# A nanobody interface with a Rhodococcus DUF5655 domain-containing protein

Target sequence: MSAAIDEYLAGKDPDATERLLQFRDLVLACGEVDERVHRTEIAWARARVFAAAFIYSSRLEIALDLRRRVHHPQLREAFPTTKTVITHRLTITSGDQLDDTLAALLAEAYDTVGPGTRTR

Starting nanobody: QVQLQESGGGLVQAGDSLRLSCTTSGSTFIIDENGWFRQAPGEEREFGASIDSDGDTDYADSVKGRFTISRDNAKNTVYLQMNSLKAEDTAVYYCAALITILNEDPLERHYWGQGTQVTVSS

Modelled complex:
């Protein structure tokens, strides 16, 4: 475990910590990713950030960026952040909410937003 | 790091014009896209206007023909000229940018300003 992620998790609610590590496993399963640990959140990127998470009290808040609006039972809000990208914020309170549907959305974010806007 | 700072909001009468400004400052960066978004009370934040690195602009239908986005690259400042304002334009206006900071591990990431209130009275 990296020192940065351990430092972020220090003092956090144990159940929310478990949910964050489960979510992180789903993100890492998408492929190679750049993990950036900040004081207030963790962000994941390829050339561009496509997912993020933070712990608030006993729950996990996640964000994932897609080039379309999607629906999800845990969706709290969705809003555009650029002309073509919509950020979706979900609240996760149990491990069964970190399911195959969410994993598929993460893979879509990884593939469609993660590469960024620059031409190769 | 980078920061976005909006200015120019205020209280105006329907039919008036107002110009918002947003300046990006901080580390050495490339701005991939600037945008203006707005959020009325009780509503979701919505797209208003964008300008990309080539200078191509786009607008939401509700503001097309009344609002104009422009940019001064020398000042890293994006503007929103709002003409023929209506009560429906009352909202907090946020500037946003898709930015790559030029450091040893650059990433494209969106950044938001703090917002500036525009209130249009009838």
């Amino acid at each position: 475990m990296s020192a940065a992620i351990d430092e972020y998790l220090a003092g956090k609610d144990p159940d929310a910590t478990e949910r964050l590590l489960q979510f992180r496993d789903l993100v890492l399963a998408c492929g190679e990713v750049d993990e950036r640990v900040h004081r207030t959140e963790i962000a994941w990127a390829r050339a561009r950030v496509f997912a993020a998470a933070f712990i608030y009290s006993s729950r996990l808040e996640i964000a994932l960026d897609l080039r379309r609006r999607v629906h999800h039972p845990q969706l709290r809000e969705a809003f555009p952040t650029t002309k073509t990208v919509i950020t979706h914020r979900l609240t996760i309170t149990s491990g069964d909410q970190l399911d195959d549907t969410l994993a598929a959305l993460l893979a879509e974010a990884y593939d469609t937003v993660g590469p960024g806007t620059r031409t190769r | 790091q980078v920061q976005l700072q909006e200015s120019g909001g205020g209280l105006v009468q329907a039919g008036d014009s107002l110009r918002l400004s947003c300046t990006t400052s901080g580390s050495t960066f490339i701005i991939d896209e600037n945008g203006w978004f707005r959020q009325a009370p009780g509503e979701e934040r919505e797209f208003g206007a964008s300008i990309d690195s080539d200078g191509d602009t786009d607008y939401a239908d509700s503001v097309k023909g009344r609002f104009t986005i422009s940019r001064d690259n020398a000042k890293n400042t994006v503007y929103l000229q709002m003409n023929s304002l209506k009560a429906e334009d009352t909202a907090v206006y946020y500037c946003a940018a898709l930015i790559t900071i030029l450091n040893e591990d650059p990433l494209e990431r969106h950044y938001w300003g703090q917002g500036t209130q525009v209130t249009v009275s009838s």

The site on the DUF5655 protein spanned strands and loops rich in basic residues, including Arg36, Arg48, Lys83 and Arg118. The binder, numbered sequentially rather than by an antibody scheme, met it with all three CDRs and part of its framework. Structures and outcomes alike were computed predictions, not measurements.

## CDR3 and CDR1 around target Arg48 and Arg118

With p.Leu98Gln + p.Thr100Glu, the complex was predicted to be far looser than with the starting design, the initial running best. Binder Leu98 had rested against target Arg48 and Thr82, while Thr100 grazed target Arg118. The variant could not be placed reliably, so a cost from losing nonpolar packing was only an inference.

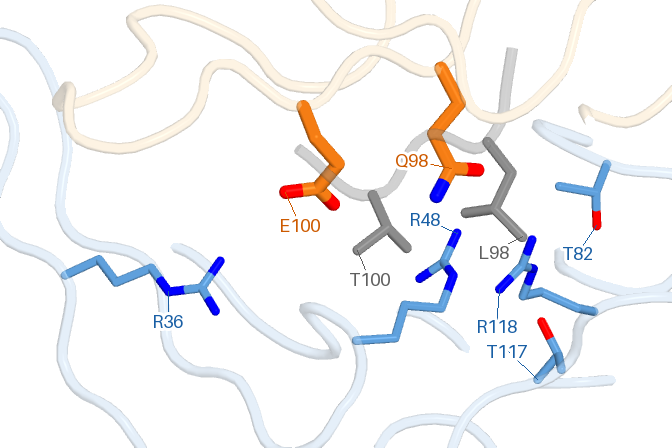
Substitutions p.Leu98Gln + p.Thr100Glu, with old side chains gray, new ones orange, and target residues including Arg48, Thr82 and Arg118 blue. Only one of the repeated predictions is pictured each time, with dashes for its possible hydrogen bonds; the discussion ignores those that don't recur across predictions.

The p.Glu33Ile + p.Leu98Val change seemed to hurt modelled binding badly. Binder Glu33 had touched target Thr82 and hydrogen-bonded to the Lys83 backbone. No dependable pose emerged, but isoleucine's side chain cannot make that bond, and valine has less reach than leucine.

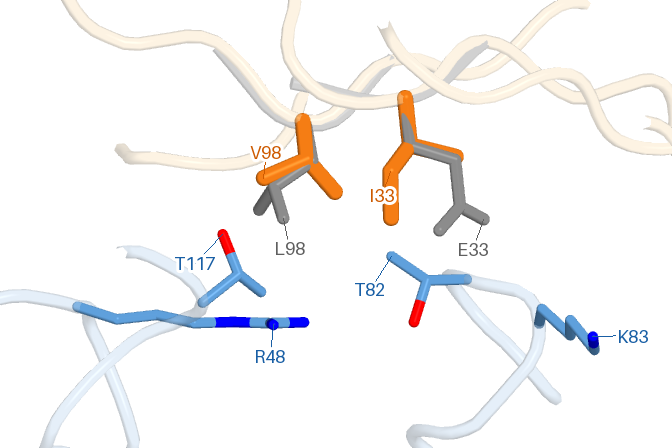
Substitutions p.Glu33Ile + p.Leu98Val, overlaid on the earlier pose near target Thr82 and Lys83.

A quick pass on p.Leu98Phe + p.Glu108Asp predicted much weaker binding. Binder Glu108 had paired its backbone with those of target Ala47 and Val49, lain against Arg48 and Gly116, and hydrogen-bonded to Thr117. The new geometry was uncertain: aspartate may have fallen short, or phenylalanine may have crowded its neighbors.

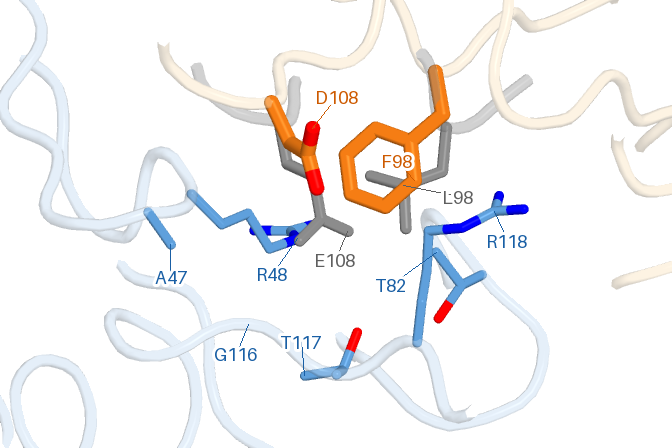
Substitutions p.Leu98Phe + p.Glu108Asp near target Arg48, Thr82 and Thr117.

The pair p.Asp32Ser + p.Glu108Met was computed to be strongly unfavorable. Serine removed the charge behind binder Asp32's salt bridge to target Arg118, and methionine lacked glutamate's hydrogen-bonding oxygens. With no trustworthy structure, neither loss could be singled out.

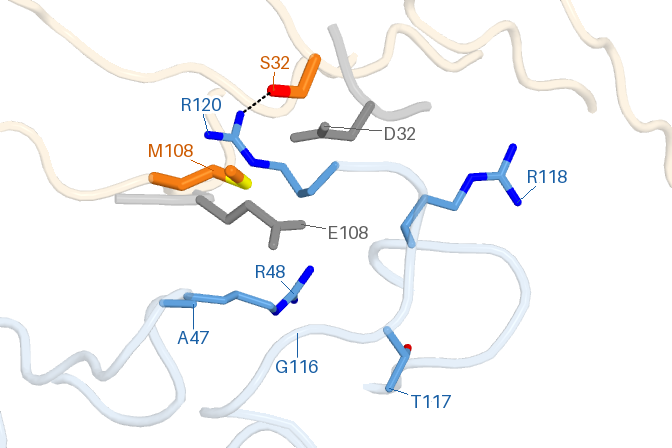
Substitutions p.Asp32Ser + p.Glu108Met near target Thr117 and Arg118.

Variant p.Glu108Gln + p.His110Thr was predicted to be a better binder, and became the running best. Binder Gln108 kept the backbone pairing and the hydrogen bonds to target Thr117, though it no longer packed against Gly116 or Thr117. Binder Thr110 met target Thr81 as histidine had. Elsewhere, binder Asp32 lost its salt bridge and picked up target Thr119. Glutamine's glutamate-like length and polarity plausibly made it acceptable, but the contacts did not explain the gain.

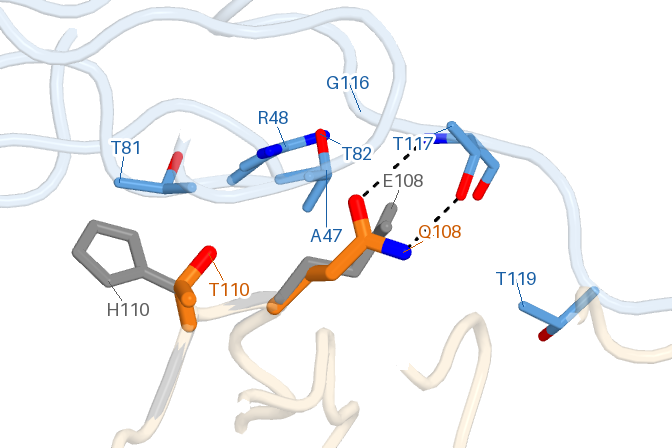
Substitutions p.Glu108Gln + p.His110Thr near target Arg48, Thr81 and Thr117.

## CDR3 from target Arg36 to Thr82

As a result of p.Asp105Leu + p.Pro106Asn, predicted affinity increased, and both were carried forward. Binder position 105 traded a backbone hydrogen bond to target Arg36 for packing against it, while the faint contact at position 106 moved from target Arg36 to Ala47. Target Arg118 regained its salt bridge with binder Asp32 and sat more closely against binder Thr100. Leucine can lie along arginine's aliphatic stem, although replacing proline may also have let the loop resettle.

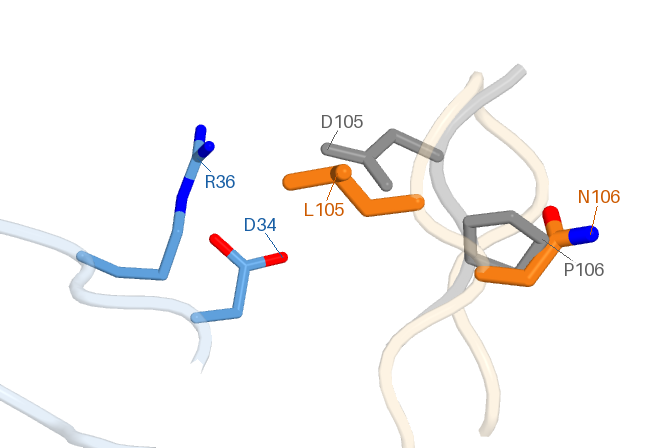
Substitutions p.Asp105Leu + p.Pro106Asn near target Asp34 and Arg36.

The complex bearing p.Leu98Gln + p.Leu107Trp + p.Arg109Met was expected to be far looser than with the running best. Binder Leu107 had nestled against target Arg36 and Ala45, and binder Arg109 had formed a salt bridge with target Glu41 while touching Val49. No reliable pose distinguished added bulk or lost charge from the loss of Leu98.

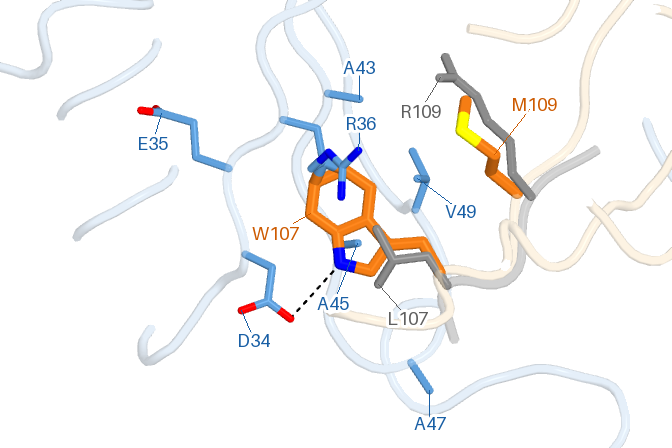
Substitutions p.Leu107Trp + p.Arg109Met near target Arg36, Ala45 and Val49.

The p.Leu98Val + p.Thr100Phe change appeared to hurt computed binding severely. It shortened the binder side chain facing target Arg48 and Thr82 and put a ring where threonine had met target Arg118. Poor fit was plausible, but the new contacts remained unresolved.

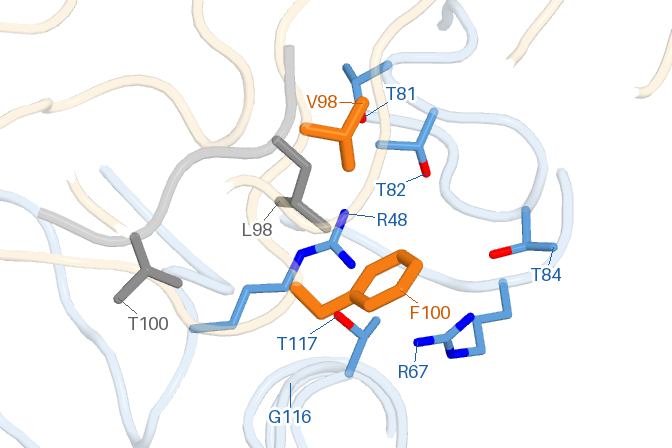
Substitutions p.Leu98Val + p.Thr100Phe, overlaid on the earlier pose near target Arg48 and Thr82.

A look at p.Leu98Phe + p.Leu107Ile + p.Arg109Tyr showed a large predicted loss of binding. Tyrosine could not keep the salt bridge to target Glu41, and phenylalanine needed more room beside target Arg48 and Thr82. The binder's placement was too uncertain to say which substitution mattered.

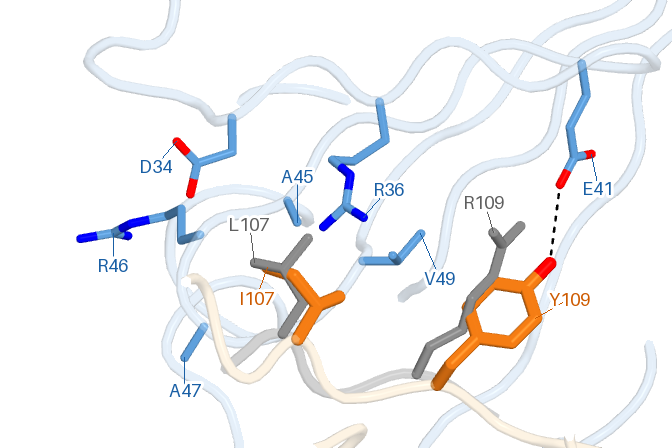
Substitutions p.Leu107Ile + p.Arg109Tyr near target Arg36, Glu41 and Val49.

## CDR2 at target Lys83

The pair p.Ser50Arg + p.Asp58Gln was highly unfavorable for modelled binding. Binder Ser50 had only brushed target Lys83, whereas binder Asp58 had formed a salt bridge with it. Both new side chains lay against the lysine, but the bridge was gone. Removing a negative partner while adding a positive neighbor probably suited that lysine poorly.

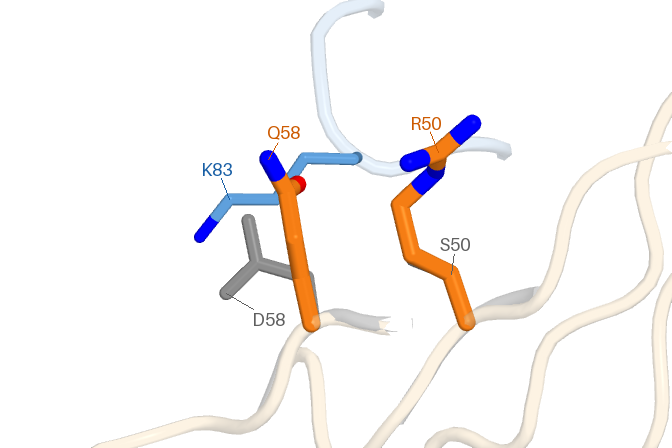
Substitutions p.Ser50Arg + p.Asp58Gln beside target Lys83.

## CDR3 across target Asp34, Val49 and Thr117

Variant p.Leu105Asn + p.Leu107Ile + p.Arg109Glu was computed to bind better, and became the running best. Binder Asn105 gave up the packing against target Arg36 and just grazed Asp34. Binder Ile107 kept target Arg36 and Ala45 and added Asp34. Binder Glu109 still touched target Val49, but replaced the salt bridge to Glu41 with a close approach of like charges. Broader packing at 107 may have outweighed that repulsion, though no substitution was tested alone.

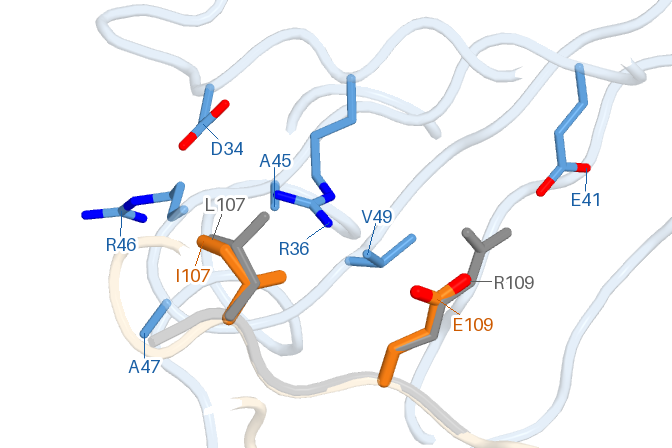
Substitutions p.Leu107Ile + p.Arg109Glu near target Asp34, Arg36 and Glu41.

Following p.Leu98Ser + p.Thr100Val, predicted affinity fell sharply. Binder Ser98 scarcely reached target Arg48 and Thr82, while Val100 preserved the contact with target Arg118. Binder Ile30 lost that arginine, and new contacts from binder Glu33 to target Lys83 and binder Thr110 to target Arg48 did not compensate. The missing leucine packing seemed the likeliest cause.

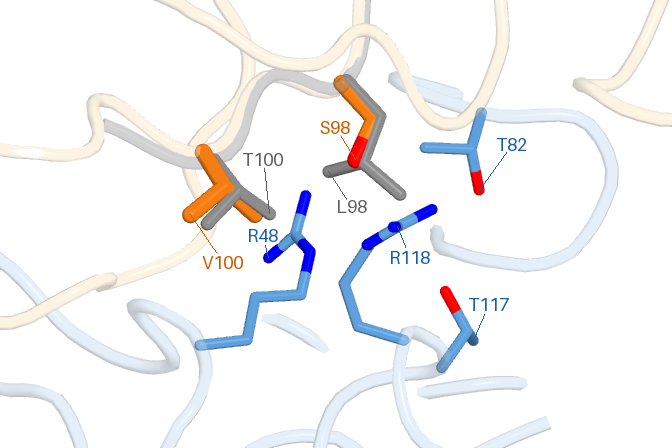
Substitutions p.Leu98Ser + p.Thr100Val near target Arg48, Thr82 and Arg118.

With p.Thr100Asp + p.Gln108Tyr, the modelled complex was much looser than with the running best. Binder Tyr108 retained the backbone pairing and the contact with target Arg48 but lost the hydrogen bonds to Thr117. Binder Asp100 made no stable contact despite a charge complementary to target Arg118, which also parted from binder Ile30. The hold on this target loop had apparently slipped.

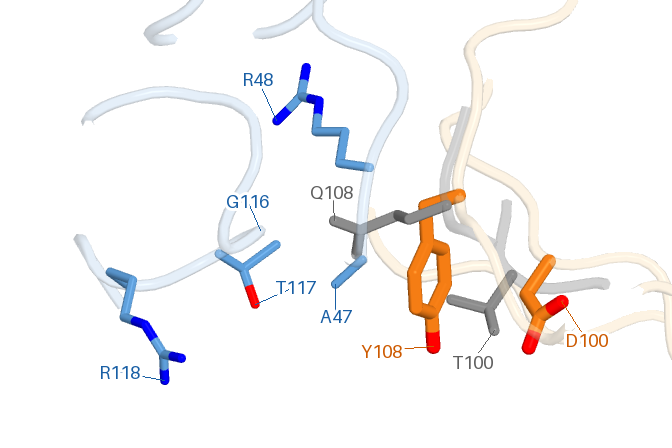
Substitutions p.Thr100Asp + p.Gln108Tyr near target Arg48, Thr117 and Arg118.

The p.Gln108Trp + p.Glu109Val change seemed to hurt predicted binding greatly. Valine removed the like charge beside target Glu41, but tryptophan may have been too large for glutamine's place between target Arg48 and Thr117. No dependable structure confirmed this.

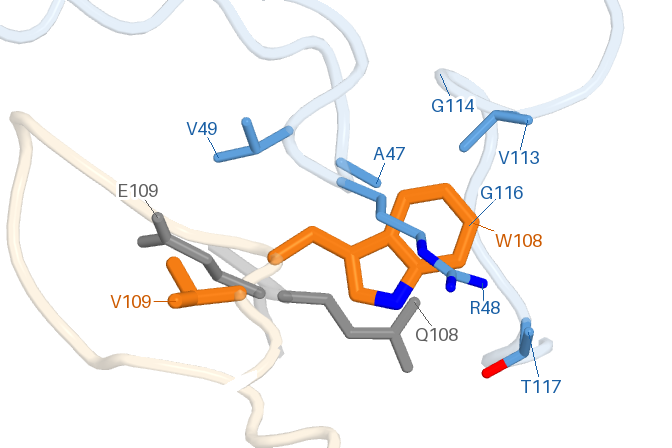
Substitutions p.Gln108Trp + p.Glu109Val, overlaid on the earlier pose near target Val49 and Thr117.

A check of p.Thr100Glu + p.Glu104Tyr + p.Glu109Arg predicted far weaker binding. Binder Glu104 had made no lasting contact, and Arg109 had served in earlier running bests. That cast suspicion on replacing binder Thr100 beside target Arg118, although the pose was unresolved.

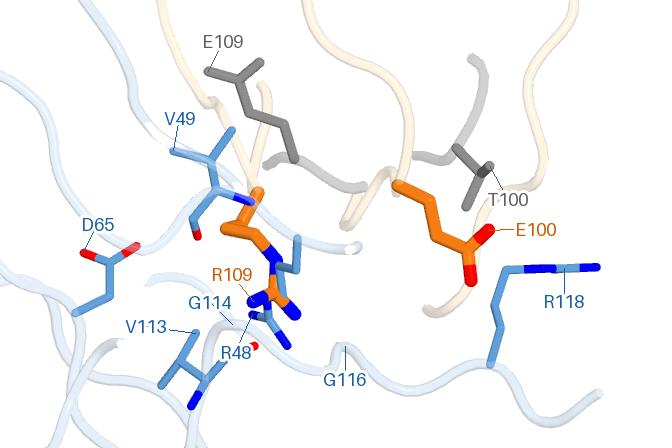
Substitutions p.Thr100Glu + p.Glu109Arg, overlaid on the earlier pose near target Val49 and Arg118.

## CDR2 and CDR3 near target Lys83 and Ala47

The pair p.Ser50Gly + p.Gln108Val was predicted to be very unfavorable. Valine lacked the reach and polarity that binder Gln108 had offered target Thr117. Glycine removed a side chain only lightly touching target Lys83, but may have made CDR2 more flexible. Without a credible pose, both ideas stayed tentative.

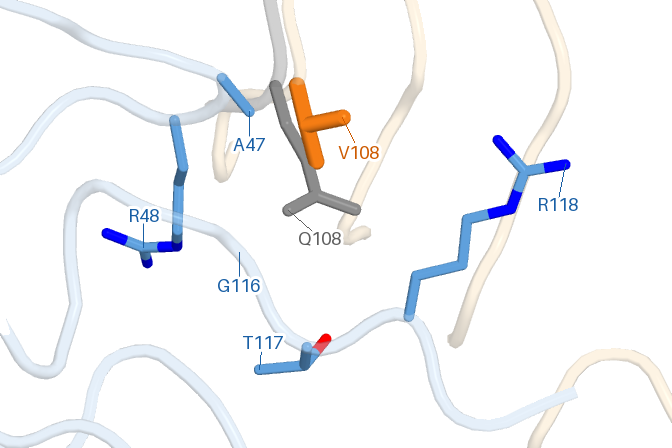
Substitution p.Gln108Val near target Ala47, Arg48 and Thr117.

Variant p.Glu104Thr + p.Asn106Leu + p.Gln108Trp was expected to be a much worse binder. Binder Glu104 and Asn106 had offered little direct contact, so tryptophan in glutamine's place beside target Thr117 was again the suspect. The new contacts could not be established.

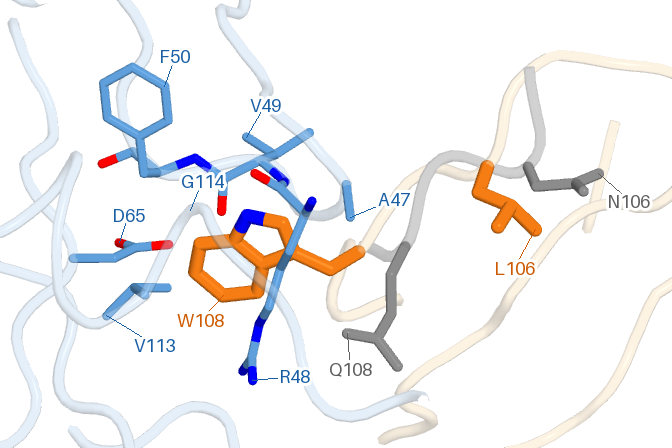
Substitutions p.Asn106Leu + p.Gln108Trp, overlaid on the earlier pose near target Ala47, Arg48 and Val49.

## The whole interface

The overall best differed from the start by p.Asp105Asn + p.Pro106Asn + p.Leu107Ile + p.Glu108Gln + p.Arg109Glu + p.His110Thr. It was predicted to bind far better, with a confidently modelled interface.

Final nanobody: QVQLQESGGGLVQAGDSLRLSCTTSGSTFIIDENGWFRQAPGEEREFGASIDSDGDTDYADSVKGRFTISRDNAKNTVYLQMNSLKAEDTAVYYCAALITILNENNIQETYWGQGTQVTVSS

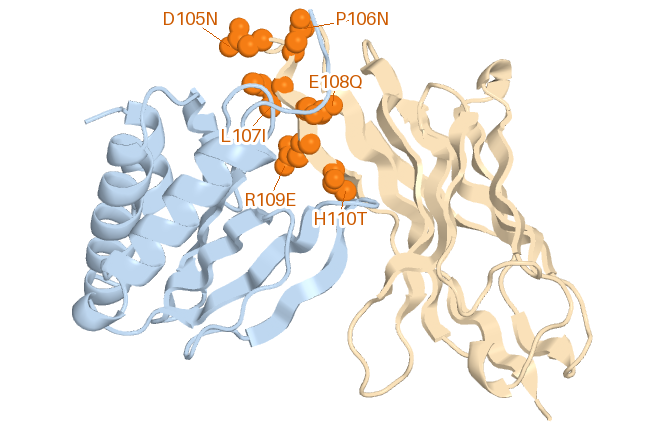
The final complex, with the target pale blue, the binder pale orange, and side chains differing from the start as orange spheres.

The predictions favored leucine at binder position 98 against target Arg48 and Thr82, threonine at 100 against target Arg118, and a glutamine-sized polar residue at 108 that paired with the target's Ala47 and Val49 backbone while hydrogen-bonding to Thr117. They also favored an aliphatic residue at binder 107 over target Arg36 and Ala45, and keeping the acids at binder 32, 33 and 58 facing target Arg118 and Lys83. Binder framework aromatics Phe37, Phe47 and Trp112 covered target Phe79 to Lys83 but were never varied. Binder positions 105, 106, 109 and 110 accepted change, and the salt bridge to target Glu41 appeared dispensable.

The predictions disfavored variants that replaced binder Leu98 or Thr100, put a shorter, nonpolar or aromatic side chain at 108, or made the surroundings of target Lys83 more positive. Because substitutions always came in groups, each positional preference remained an inference.